# Designing a minibinder against a DUF1380 family protein

The target was a DUF1380 family protein from Klebsiella aerogenes.

Target sequence: MYGTRNEVTARLAQMYPGDEAIALFVWDTDCVKTQDEAMSDSEAAEVLALIGHMPAEVWQEEGITFATVQSLLAQCREEERQIRVPAVLLAKLVLAVEQSQWPQEWAARDVGQPVPEAVVRTLGMAAQVRALLQK

Starting binder: SAMTREEAERRLALTRDLLEAVREILGLVEPSDSPITLVVYDEDDDDPDYEDEAVGSIKFESATELRDFLTDVIEKLEEVIAALEAELAQ

All structures were computed, and whether an edit strengthened, weakened or maintained binding was predicted rather than measured.

## The paired strands and their surroundings

The first candidate carried the binder edits D52E and F60I. The backbone of loop residue D52 had hydrogen-bonded to target R84, while F60, on strand 2, had grazed target M125. The candidate scored level with the starting design, which remained the baseline. Neither new residue held a steady contact, and binder I36 lost target I83, suggesting that these interactions were dispensable.

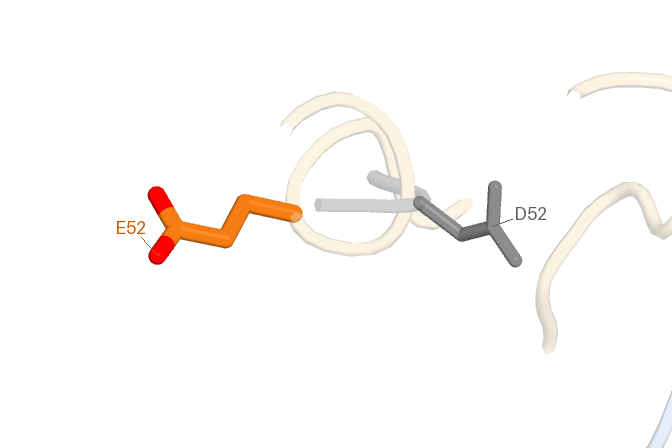
D52E, with the old binder overlaid on the new pose, the old side chain gray and the new orange; target residues, blue in other close-ups, are too distant to appear. These views use one predicted model apiece and draw its polar contacts as dashes; the text goes by what most predictions agree on, which may be fewer bonds.

Next came E24R in helix 1 and L38Y in strand 1. E24 had rested against target L89, and L38 against target I83 and V85. The pair was predicted to weaken binding and was dropped. Both replacements kept the same partners, so the contacts did not explain the loss, though a bulky, polar-tipped tyrosine may have fitted poorly against aliphatic side chains.

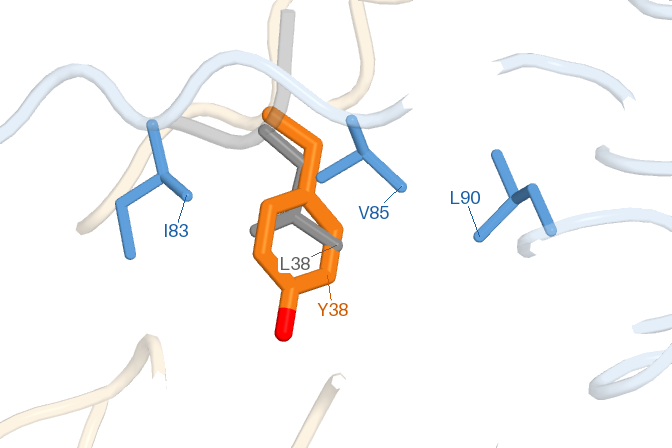
L38Y beside target I83, V85 and L90.

Y41F was paired with the loop edit E43Q. On strand 1, Y41 had lain along target R84, V85 and P86, with backbone hydrogen bonds to V85 and A87; E43 had also touched P86. Predicted binding was essentially unchanged, and the baseline stood. F41 reproduced the tyrosine's contacts while Q43 only brushed P86, so the hydroxyl appeared unnecessary.

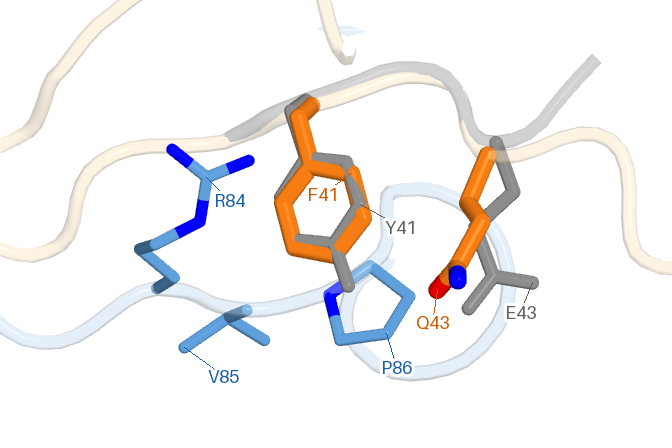
Y41F and E43Q with target R84, V85 and P86.

L28M and I36V altered two neighbours of target I83. From helix 1, L28 had skimmed target I83, R84 and V85, while I36 had met I83 from strand 1. This candidate scored about the same as the baseline and was not kept. Both new side chains packed against I83, which seemed to accept various hydrophobic partners.

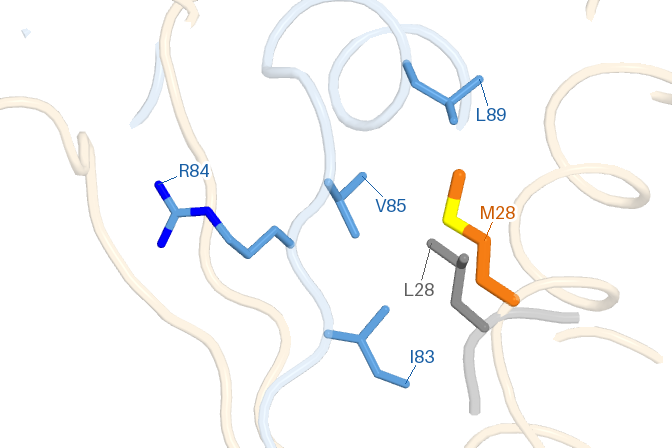
L28M near target I83, R84, V85 and L89.

E24W and I58W put tryptophans where E24 had touched target L89 and I58, on strand 2, had touched target V129. The result scored below the baseline. W24 stayed on L89, and W58 reached target L93 and M125 as well as V129. Wider contact did not rescue the pair, perhaps because the large rings were hard to accommodate.

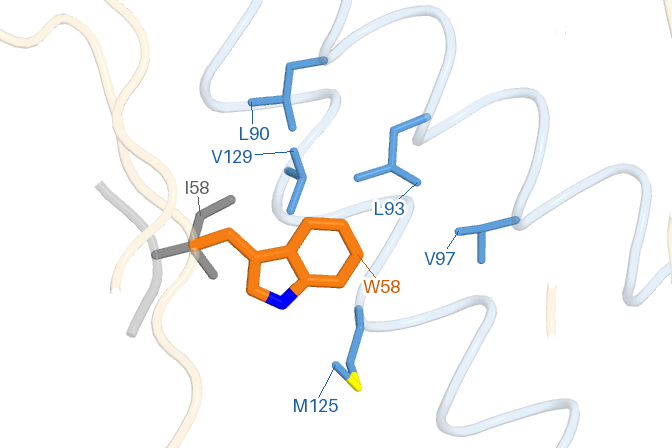
I58W among target L90, L93, V97, M125 and V129.

## The helical face and the adjoining strand

E65N and A83M changed helix 2 residues that had made no lasting contact with the target. Together they were predicted to strengthen binding, and both entered the baseline. N65 remained uninvolved, but M83 packed against target P103, as did binder V80. Extending the hydrophobic surface to that proline ring was the likely benefit, although neither edit was tested alone.

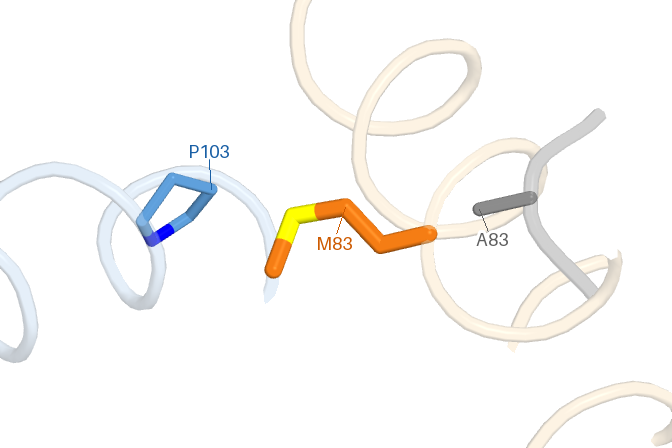
A83M with target P103.

V22Y in helix 1 came with L77V in helix 2. V22 had sat against target L93, and L77 against target A96, Q99 and S100. The candidate scored far below the baseline. No reliable bound arrangement emerged, leaving its contacts unknown. Tyrosine may have overfilled the valine's space, or the shorter, beta-branched V77 may have supported its helix poorly.

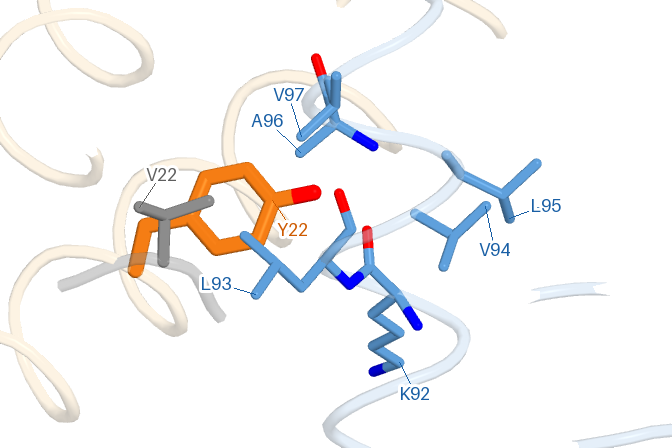
V22Y overlaid on the baseline pose, with target K92 through V97.

Another candidate combined I25V, I36L, L66F and K76N. I25 had contacted target L89 and L93, I36 target I83, and K76 target S100; L66 had lacked a steady partner. Predicted binding held level, and the edits were set aside. V25 and L36 kept their partners, F66 grazed L93, and N76 added a hydrogen bond to the S100 backbone. Gains here and elsewhere may have been offset by binder L38 losing I83.

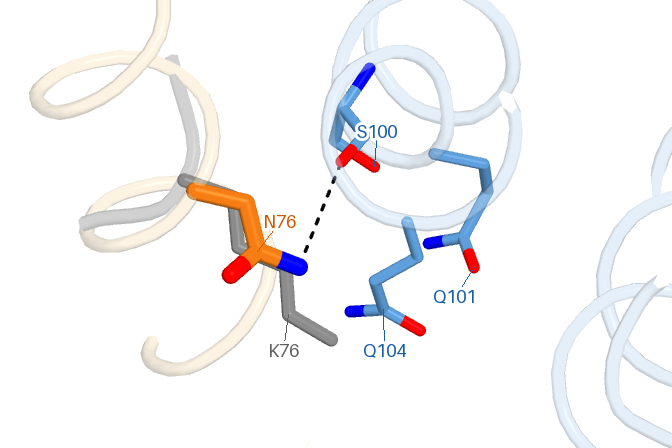
K76N near target S100, Q101 and Q104.

I36L and V39I on strand 1 were joined by V73I and V80I on helix 2. The old side chains had touched target I83, Q82, A96 and P103, respectively. This set scored above the baseline and replaced it. L36 added target R81, and I39 switched to target R84 while retaining backbone bonds to I83 and V85. I73 spread across target A96, V97 and S100, and I80 stayed on P103. Slightly larger aliphatic groups plausibly filled the interface better, but no single edit could be credited.

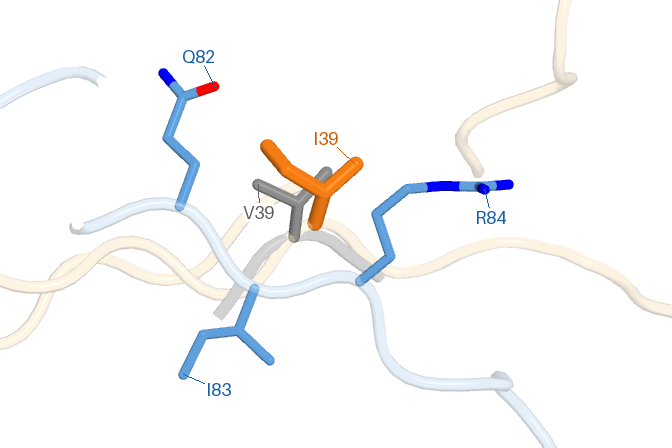
V39I beside target Q82, I83 and R84.

L14N, E24L, I58A and K76R followed. L14 had lightly touched target Q99, while E24, I58 and K76 had leaned on target L89, V129 and S100, respectively. The combination was predicted to weaken binding. A58 no longer reached V129, whereas the other replacements kept their partners, making lost hydrophobic packing at position 58 a plausible cause.

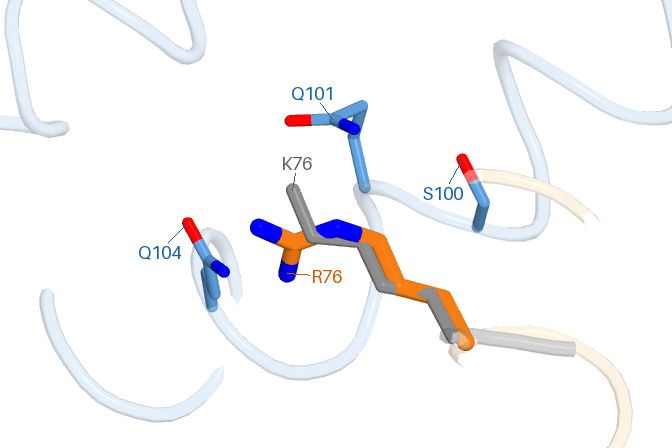
K76R with target S100, Q101 and Q104.

## The strand edge and the helix packing beside it

The reversion I39V was tried with E75A. I39 had packed against target R84 and made backbone bonds to I83 and V85; E75, on helix 2, had no regular target partner. The candidate roughly matched the baseline, which kept I39. V39 returned to target Q82 with the backbone bonds intact, suggesting that strand pairing mattered more than this side chain.

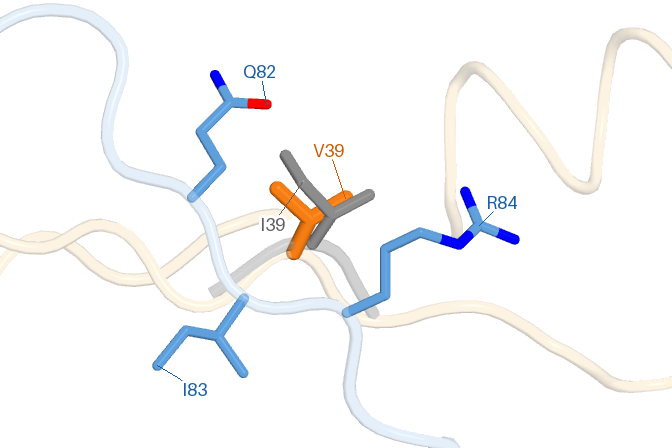
I39V alongside target Q82, I83 and R84.

E24R, Y41W, L70F and L77P were made together. On the target, E24 had touched L89, Y41 the stretch from R84 to A87, L70 L93, and L77 Q99 and S100. Predicted binding weakened sharply. The pose shifted, P77 lost steady contact, and binder L18 left target K92, L95 and Q99. R24 kept L89, W41 kept its backbone bonds but lost target P86, and F70 added target L90. Proline, lacking a backbone amide hydrogen, may have distorted helix 2.

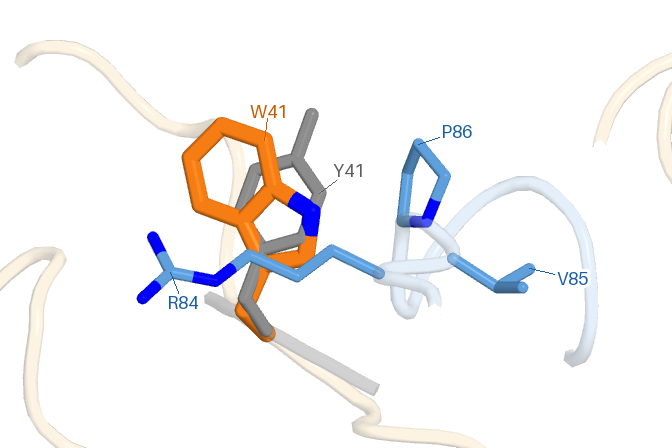
Y41W with target R84, V85 and P86.

L18N and Y41L replaced a helix 1 leucine that had spanned target K92, L95, A96 and Q99, and the tyrosine lying along target R84 to P86. The pair scored on a par with the baseline and was not adopted. N18 retained A96 and hydrogen-bonded to Q99, as did binder T15, possibly compensating for lost packing. L41 kept R84 and the backbone bonds, so an aromatic ring seemed optional.

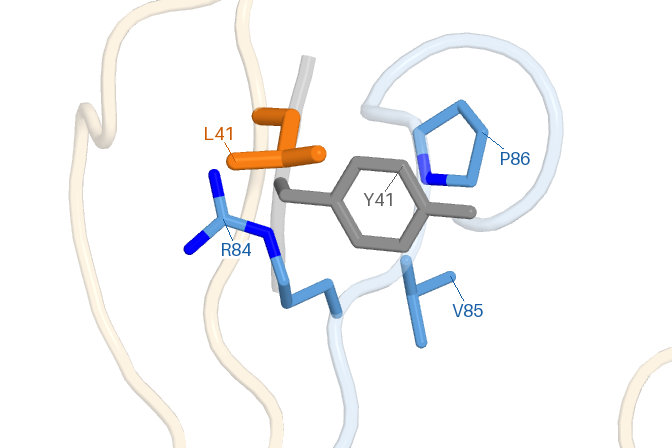
Y41L beside target R84, V85 and P86.

In helix 2, L70Y and I80K changed residues that had rested on target L93 and P103, respectively. This candidate fell far below the baseline. Y70 still met L93, but K80 traded P103 for a hydrogen bond to target Q99, and binder L77 lost target S100. The polar bond may have been a poor substitute for nonpolar packing, though the tyrosine could also have contributed.

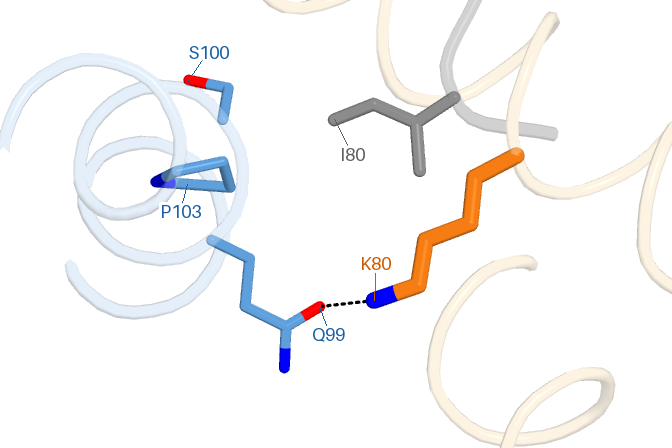
I80K near target Q99, S100 and P103.

The next edits were L18D, L38I, E43L and L70D. On the target, L18 had covered K92, L95, A96 and Q99, with L38 on V85, E43 on P86 and L70 on L93. Binding was predicted to weaken. D18 retained only A96, D70 scarcely reached L93, and L43 lost contact, although I38 gained target I83. The salt bridge from binder D17 to K92 also disappeared. Placing carboxylates against a largely nonpolar surface was probably costly.

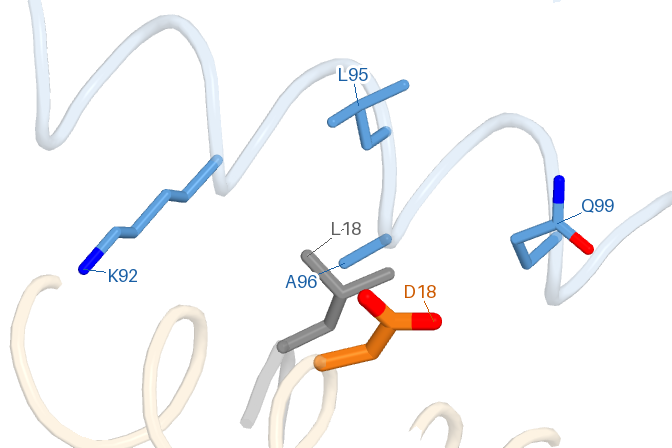
L18D facing target K92, L95, A96 and Q99.

I39M and Y41I both lay on the paired strand, where I39 had touched target R84 and Y41 had covered R84 to P86. They made no appreciable difference to predicted binding and were not retained. M39 lost its packing and I41 packed only against R84, yet their backbone hydrogen bonds survived, again pointing to the main chain as the anchor.

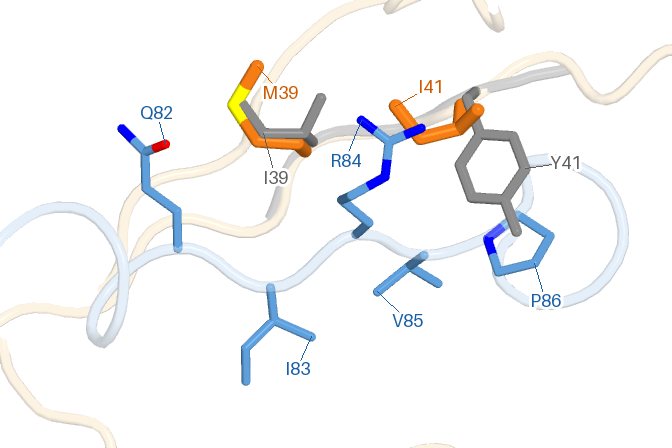
Y41I and I39M along target Q82 through P86.

## Helix 1 and its neighbours

E20P was combined with I39V. E20, in helix 1, had made no persistent target contact, while the I39 side chain had met target R84. The candidate scored above the baseline, and both edits were carried forward. P20 stayed off the target, and V39 moved to target Q82 with its backbone bonds preserved. Binder S1 and R11 gained hydrogen bonds to target D110 and Q99, respectively, and binder M3 settled against target W102. Since I39V had been neutral alongside E75A, the proline may have helped indirectly by repositioning the binder's N-terminal segment.

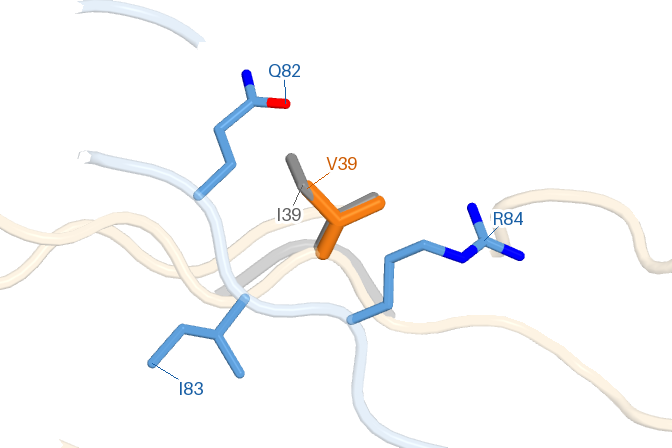
I39V with target Q82, I83 and R84.

L28Y and L77T replaced one leucine that had brushed target I83 to V85 and another that had pressed against target Q99 and S100. The pair scored below the baseline. Y28 packed against target I83 and L89, but T77 only skimmed A96 and S100, and the hydrogen bonds from binder S1 to target D110 and binder T15 to Q99 were lost. Shortening residue 77 may have loosened that part of the interface.

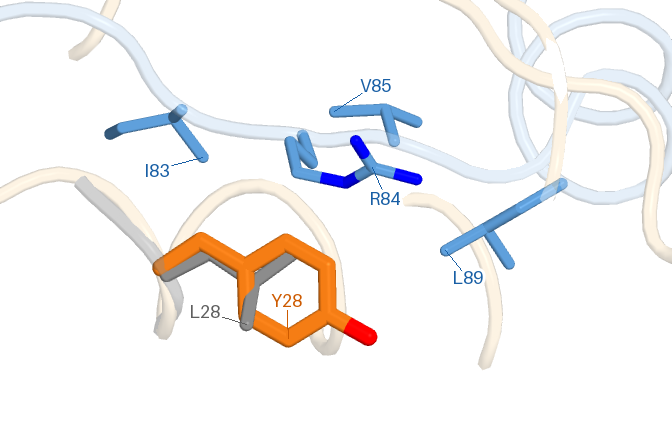
L28Y beside target I83, R84, V85 and L89.

## The whole interface

The best design was the candidate that added E20P and I39V. It differed from the start by E20P, I36L, E65N, V73I, V80I and A83M, scored far above it, and had a confidently predicted interface.

Final binder: SAMTREEAERRLALTRDLLPAVREILGLVEPSDSPLTLVVYDEDDDDPDYEDEAVGSIKFESATNLRDFLTDIIEKLEEIIAMLEAELAQ

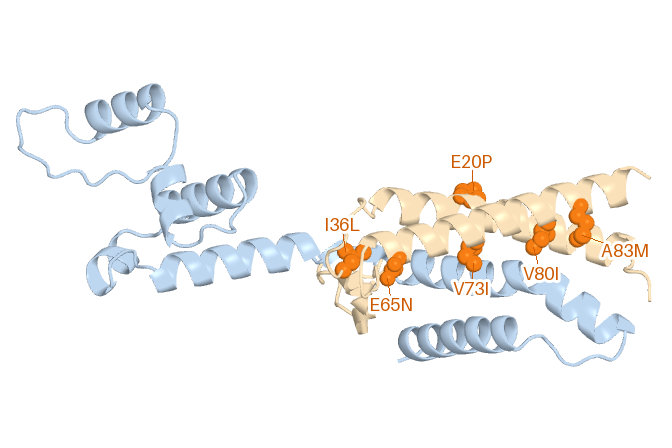
The final complex, with the target pale blue, the binder pale orange and side chains that differ from the start as orange spheres.

The predictions favored a binder strand whose residues 37, 39 and 41 paired through the backbone with target R81, I83, V85 and A87. Side chains had latitude there: V, I or M served at 39, and Y, F, L or I at 41.

Against the target helix from L89 to S100, they favored aliphatic binder residues: V22, I25, L70, I73 and L77, with leucine or a hydrogen-bonding asparagine at 18. Binder L38 and I58 supplied medium-sized hydrophobic groups for target V85 and V129. The best model also covered target W102 and P103 with binder M3, I80, M83 and L84, and offered polar R11 and T15 to target Q99.

The predictions disfavored candidates that replaced L77 or L70, put charge at 18 or 80, placed tyrosine at 22 or 38, or made residue 58 much larger or smaller. Every candidate that changed E24 also scored lower. Proline appeared in a winning candidate at the noncontacting position 20 and in a losing one at the contacting position 77. Because edits always came in combination, these preferences for individual positions remained inferences.